Engineer: The binder covers a mostly helical surface on a glycoprotease family protein from Phytoplasma, a hydrophobic patch bordered by charged residues.

The target sequence is MNHNQMKKYIILDTSAAFQLVTLIDDEKIISIQKNTKSRTFVENMIPLIDIVLKESNISLKELNGIIVGVGPGSFTGIKVAVLTAKMLASELSIPLYRISSLLLLSSGYSDVLLTPKVAINENSFYSLSLANNKVILPEKNYSSTFLKDFPNHLLITEKTFRLSPVQVFFYMQKVTEPHHLVPNYCIPYLNETMKERSNE

The starting minibinder, 75 residues long, is SIKERIDRVAEDVVDDDGDDDDDDERERRISLTEKFLENVKLIDEDGSDVQDEDKLRAMAKFGLQLYKLLKKYLN

Structure prediction before any mutation:
Amino acid sequence: MNHNQMKKYIILDTSAAFQLVTLIDDEKIISIQKNTKSRTFVENMIPLIDIVLKESNISLKELNGIIVGVGPGSFTGIKVAVLTAKMLASELSIPLYRISSLLLLSSGYSDVLLTPKVAINENSFYSLSLANNKVILPEKNYSSTFLKDFPNHLLITEKTFRLSPVQVFFYMQKVTEPHHLVPNYCIPYLNETMKERSNE
Amino acid sequence: SIKERIDRVAEDVVDDDGDDDDDDERERRISLTEKFLENVKLIDEDGSDVQDEDKLRAMAKFGLQLYKLLKKYLN
Repeated sequence: MNHNQMKKYIILDTSAAFQLVTLIDDEKIISIQKNTKSRTFVENMIPLIDIVLKESNISLKELNGIIVGVGPGSFTGIKVAVLTAKMLASELSIPLYRISSLLLLSSGYSDVLLTPKVAINENSFYSLSLANNKVILPEKNYSSTFLKDFPNHLLITEKTFRLSPVQVFFYMQKVTEPHHLVPNYCIPYLNETMKERSNE
Repeated sequence: SIKERIDRVAEDVVDDDGDDDDDDERERRISLTEKFLENVKLIDEDGSDVQDEDKLRAMAKFGLQLYKLLKKYLN
């Protein structure tokens, strides 16, 4: 217990038109860094990690895992975060964890009913719906008309996201084959069919 | 070779501190860039080679940044 009592994780997510790096020590958020300039996501990914480590006075050697939001959301942004997480976990020889970006970025909301969403365009969203922390509407691309049947919409932005490490740990999944991790682009019909053949 | 293409574009990636790397450091940067490229191919699911020199240059810059981060904390 002594050397592993306080576990440290870094969270990467670039799915919702902003780039997020967060350091967690045990169940506490120690540092959060954001970048909203979309054309700079690649060049700022490593620098933001360095800033988070410096602010926290924590070395890369101390990390116990990398947590990455795999989408849905911005294709280009998700790719940057997932690629960086895969490379870091490999170079550090530490576990890689994946999490839905919708669940990650809404994890700090404790509402009994919650419908987090990320805009695709004026009339459609990547979304899911929660009742008592359980997914009751699966993660997909939905029309705004369809989503009217689900309560308590949360449009996720760099100003509205909220993190809870405890909830993140509840939703996250260890990646057993990191080499094969790919972003969730949320093309539900075609991807769902293809993945069912491989995963079921 | 992809290593030769990475090495060529790596000349254009200027380090802000102006430090010139020795051969071992250059090989480590190139190796990290190669690993990053392999992961890009897997994510894109098309298996195609990187044809765009601007994209390759951005990936070489990522390799340099990652190498410096690792050197800073794991040295």

Analyst: Every structure and binding outcome here is a computed prediction, not a measurement.

Engineer: Could K to R at position 61 of the binder weaken the interaction?

Analyst: Unlikely; predicted binding stays similar, so the start remains the running best. On helix 3, the lysine only grazes target E43 and the arginine has no lasting contact, so little seems at stake.

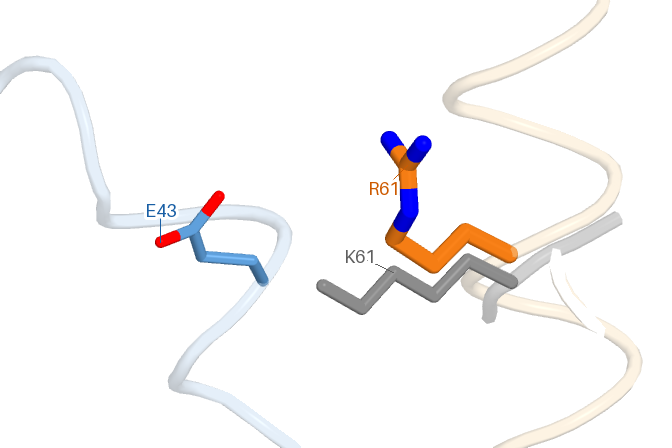
K to R at position 61 is shown near target E43, with the old side chain gray, the new orange and target residues blue. These views use one predicted model apiece and draw its polar contacts as dashes; the text goes by what most predictions agree on, which may be fewer bonds.

Engineer: In what direction, if any, would K to R at position 35, F to M at 36 and Y to K at 73 move binding?

Analyst: Downward, by prediction. On helix 2, R35 loses target M87 and E91, while M36 still meets target L83 and M87. Binder K73 pairs with target D50 but gives up the ring's packing against L53 and S59. The binder also shifts, and no single edit can be blamed.

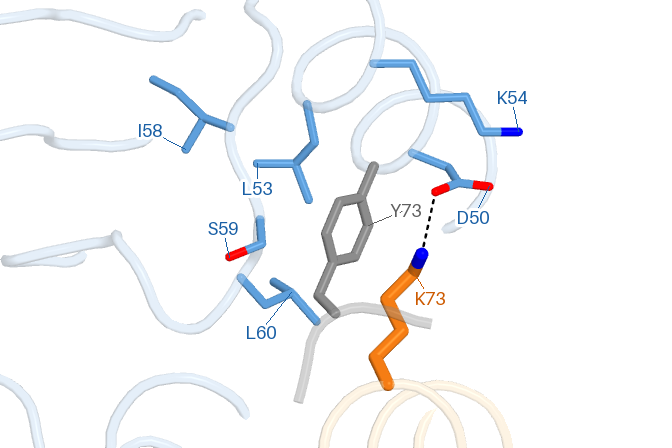
Y to K at position 73 is shown with target D50, L53, S59 and L60.

Engineer: Is the variant with K to T at position 35, F to Y at 36 and L to K at 69 an improvement?

Analyst: No, a predicted regression, with the binder repositioned. T35 loses target M87 and E91, Y36 retains its partners, and K69 keeps target I46 but loses D50 and L60. A charge may suit that hydrophobic spot poorly, though that edit is not isolated.

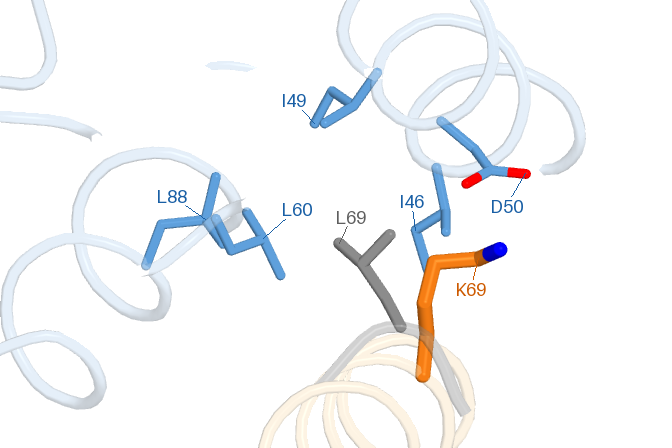
L to K at position 69 is shown with target I46, D50 and L60.

Engineer: Does D to L at position 44 strengthen the binder's hold?

Analyst: No, modelled binding stays roughly where it was. This loop residue trades a salt bridge with target K79 for packing against it. Binder D49 takes up the charge pairing, which may compensate.

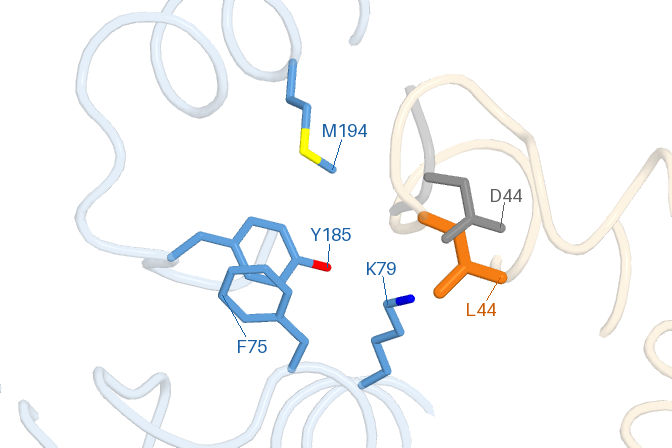
D to L at position 44 is shown with target F75, K79 and Y185.

Engineer: Does binding get worse or better with L to Y at position 42?

Analyst: Most likely neither, by prediction. This helix 2 residue moves from target H179 to H180 and V182, apparently an even exchange.

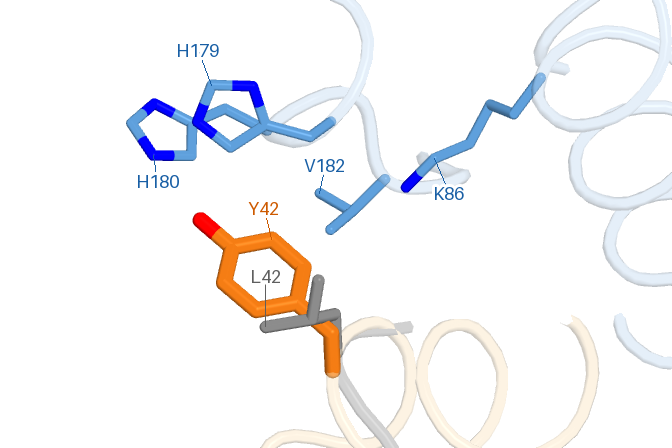
L to Y at position 42 is shown with target H179, H180 and V182.

Engineer: Could L to N at position 74 weaken the interaction?

Analyst: Unlikely; it is expected to stay similar. Near the binder's end, asparagine keeps target K61 and loses L92, suggesting that this hydrophobic contact is dispensable.

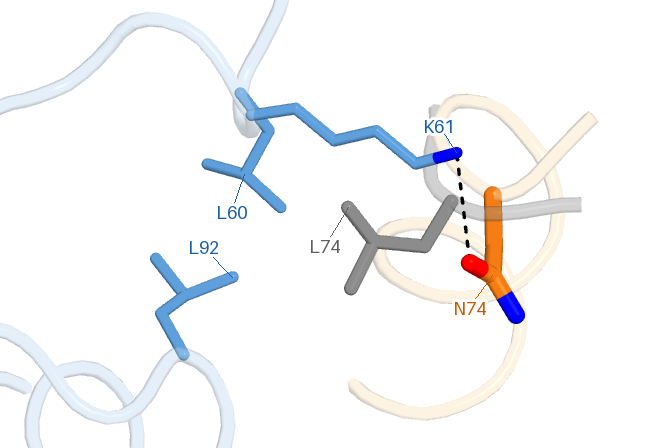
L to N at position 74 is shown with target K61 and L92.

Engineer: Which way, if any, would Y to W at position 73 move binding?

Analyst: Sharply upward in the prediction, making this the running best. Tryptophan keeps the hydrogen bond to target D50 and contact with L60, and lies against I49 and D50 instead of L53 and S59. The binder shifts: its loop residue E45 gains target F75, K79 and Y185, while its K35 loses M87 and E91. The benefit may come from this reseating as well as the larger ring.

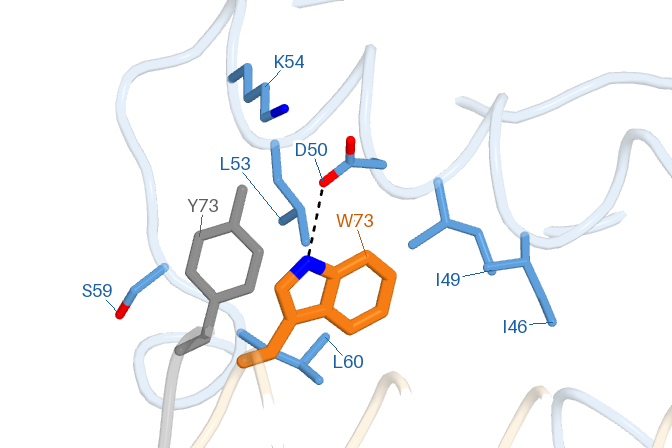
Y to W at position 73 is shown with target I49, D50, L53 and L60.

Engineer: With W73 carried forward, are F to Y at position 36, E to N at 45 and F to R at 62 an improvement?

Analyst: No, a large predicted regression, and the binder moves. Y36 loses target M87, and N45 gives up F75, K79 and Y185, merely brushing I187. Where binder F62 covers target V42, M45, I46 and V80, arginine keeps only V42. Charge on that hydrophobic patch and the lost loop contacts are both plausible causes.

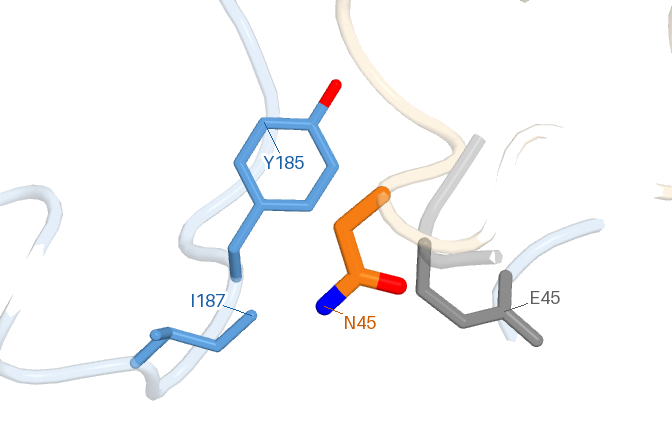
E to N at position 45 is shown near target Y185 and I187, with the old binder overlaid on the new pose.

Engineer: Do E to A at position 45, D to E at 49 and Q to S at 65 strengthen the hold?

Analyst: No, predicted binding gets far weaker. The variant cannot be placed reliably, so its contacts are unknown. In the running best, E45 and D49 both form salt bridges with target K79, while Q65 only skims target I46. Disturbing that acidic pair may be the cost.

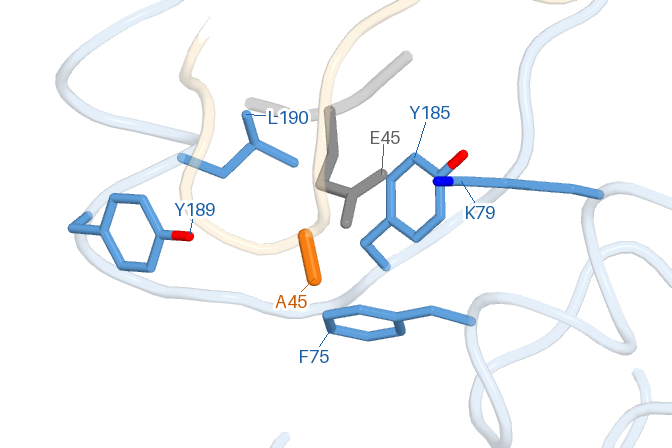
E to A at position 45 is shown near target F75, K79 and Y185, with the variant overlaid on the earlier pose.

Engineer: Is binding worse or better with M to W at position 59?

Analyst: Better, by prediction, and W59 joins W73 in the running best. Methionine scarcely reaches target L83 from helix 3, whereas tryptophan rests against V42, K79, V80 and L83. The broad ring probably fills underused space.

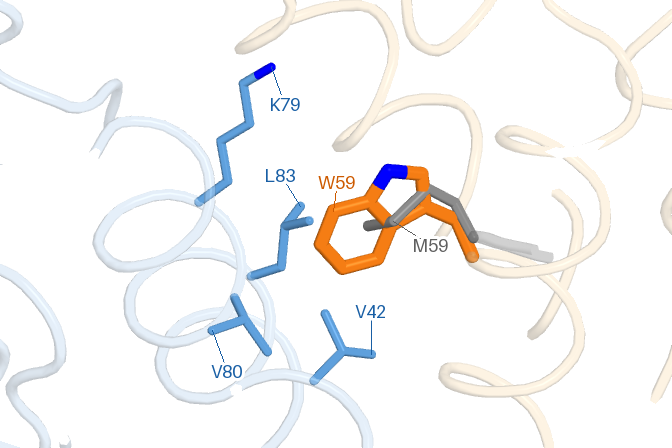
M to W at position 59 is shown with target V42, K79, V80 and L83.

Engineer: Could N to Y at position 39, D to N at 49 and K to R at 72 weaken the interaction?

Analyst: Unlikely; computed binding stays similar, and the edits are not kept. Y39 exchanges a hydrogen bond to target K86 for packing against K86, M87 and H179. N49 loses the salt bridge to target K79, while R72 preserves the one to D50. Gains and losses may cancel.

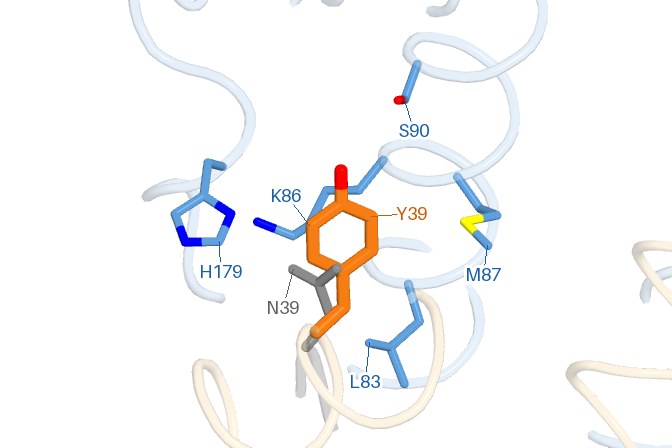
N to Y at position 39 is shown with target K86, M87 and H179.

Engineer: In what direction, if any, would V to L at position 40 move binding?

Analyst: Predicted binding stays put. Either side chain meets target L83 from helix 2, and the extra carbon finds no new partner.

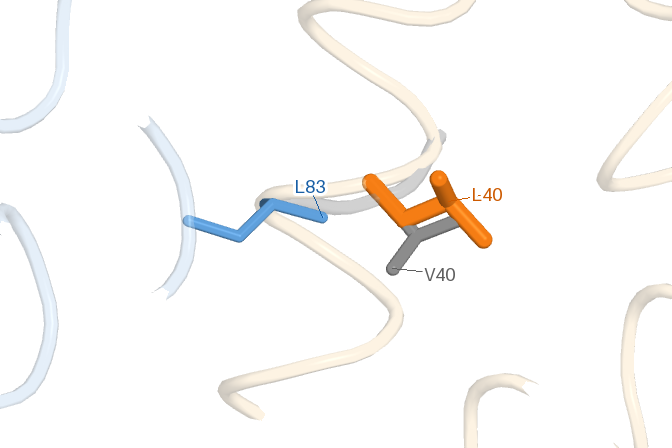
V to L at position 40 is shown with target L83.

Engineer: Does the variant with K to E at position 35, L to Y at 42 and D to Q at 44 improve binding?

Analyst: No; it is modelled as neither better nor worse. E35 loses the lysine's links to target S90 and E91, Y42 keeps target H180 and V182, and Q44 makes only glancing contacts. The lysine's salt bridge therefore seems inessential here.

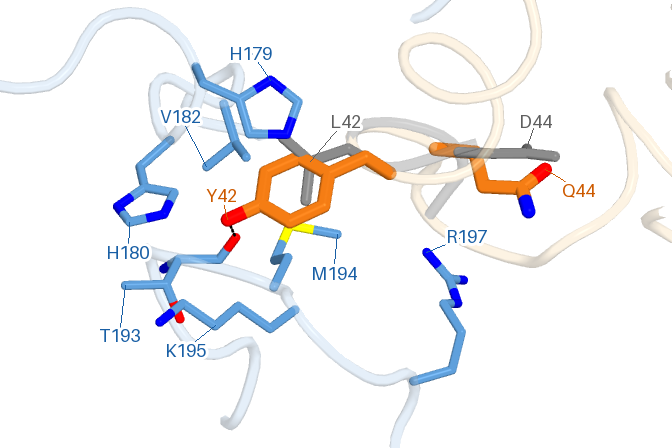
L to Y at position 42 and D to Q at 44 are shown with target H180, V182 and M194.

Engineer: Do V to I at position 40, L to Y at 42 and G to D at 63 strengthen the hold?

Analyst: No, expected binding falls steeply, with no dependable placement to inspect. Binder Y42 is tolerated in other variants, as is leucine at 40, so suspicion falls on D63. The glycine lies close to target M87, where a charged side chain may not fit, but that remains an inference.

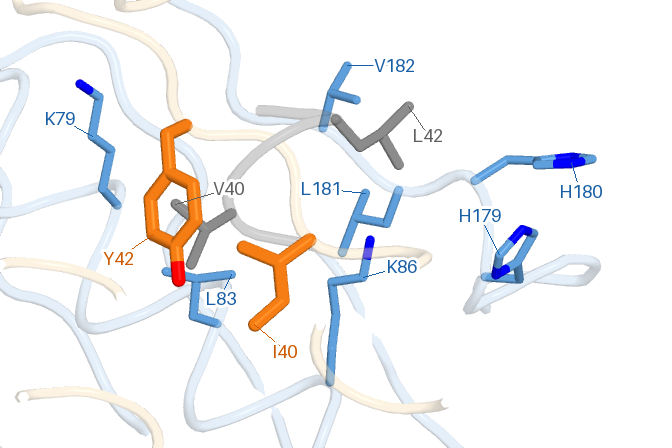
L to Y at position 42 and V to I at 40 are shown near target L83, H180 and V182, overlaid on the earlier pose.

Engineer: Does binding get worse or better with D to V at position 21, F to M at 62 and W to Y at 73?

Analyst: Better, by prediction, and this becomes the running best. Binder position 21, in a loop, has no stable target contact either way. M62 keeps target V42, M45 and V80 but loses I46. Y73 still hydrogen bonds to target D50 and covers L53, S59 and L60, while binder L32 and K35 gain contact with target M87. These contacts do not clearly explain the gain, particularly as tryptophan outranks tyrosine when position 73 changes alone.

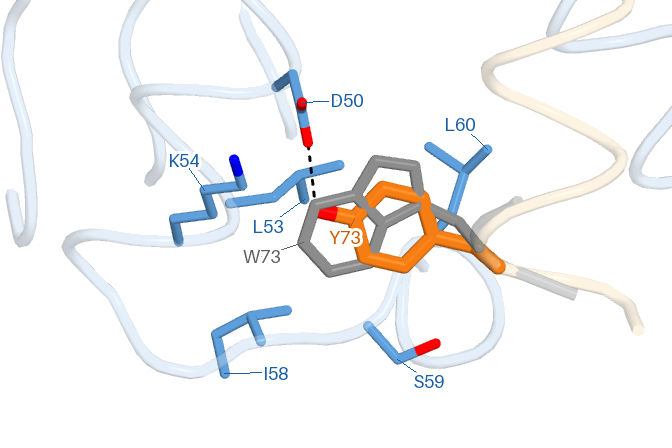
W to Y at position 73 is shown with target D50, L53, S59 and L60.

Engineer: Could N to I at position 39 weaken the interaction?

Analyst: Unlikely; predicted binding stays similar, so N39 remains. Isoleucine settles against target L83, K86 and M87, which asparagine only brushes, but binder L42 loses target H179. Closer local packing need not improve the whole interface.

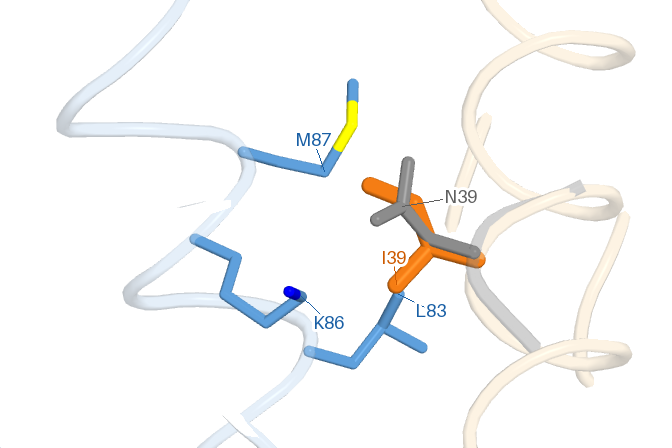
N to I at position 39 is shown with target L83, K86 and M87.

Engineer: Which variant ranks highest overall?

Analyst: The one that differs from the start by D to V at position 21, M to W at 59 and F to M at 62. Its predicted binding is far better than the start's, with a confidently modelled interface.

Its sequence is SIKERIDRVAEDVVDDDGDDVDDDERERRISLTEKFLENVKLIDEDGSDVQDEDKLRAWAKMGLQLYKLLKKYLN

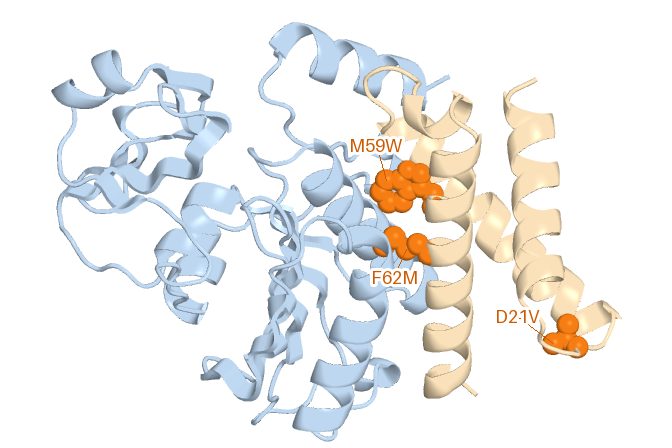
The final complex shows the target in pale blue, the binder in pale orange and side chains differing from the start as orange spheres.

Engineer: What does this target want from a binder?

Analyst: The predictions favor a hydrophobic centre, with a large ring at binder position 59 and a nonpolar residue at 62 over target V42 and V80. Binder F36, V40, I43, L66 and L69 extend that cover across target L83, M87 and I46. At binder position 73 they favor an aromatic that hydrogen bonds to target D50, either tryptophan or tyrosine. Acidic loop residues facing target K79, especially binder E45, also appear useful.

Binder positions 39, 42, 44, 61 and 74 tolerate the single edits tried. The predictions argue against charges at binder positions 62, 63 and 69, losing the ring at 73, and removing E45, though each of those warnings rests on combined edits.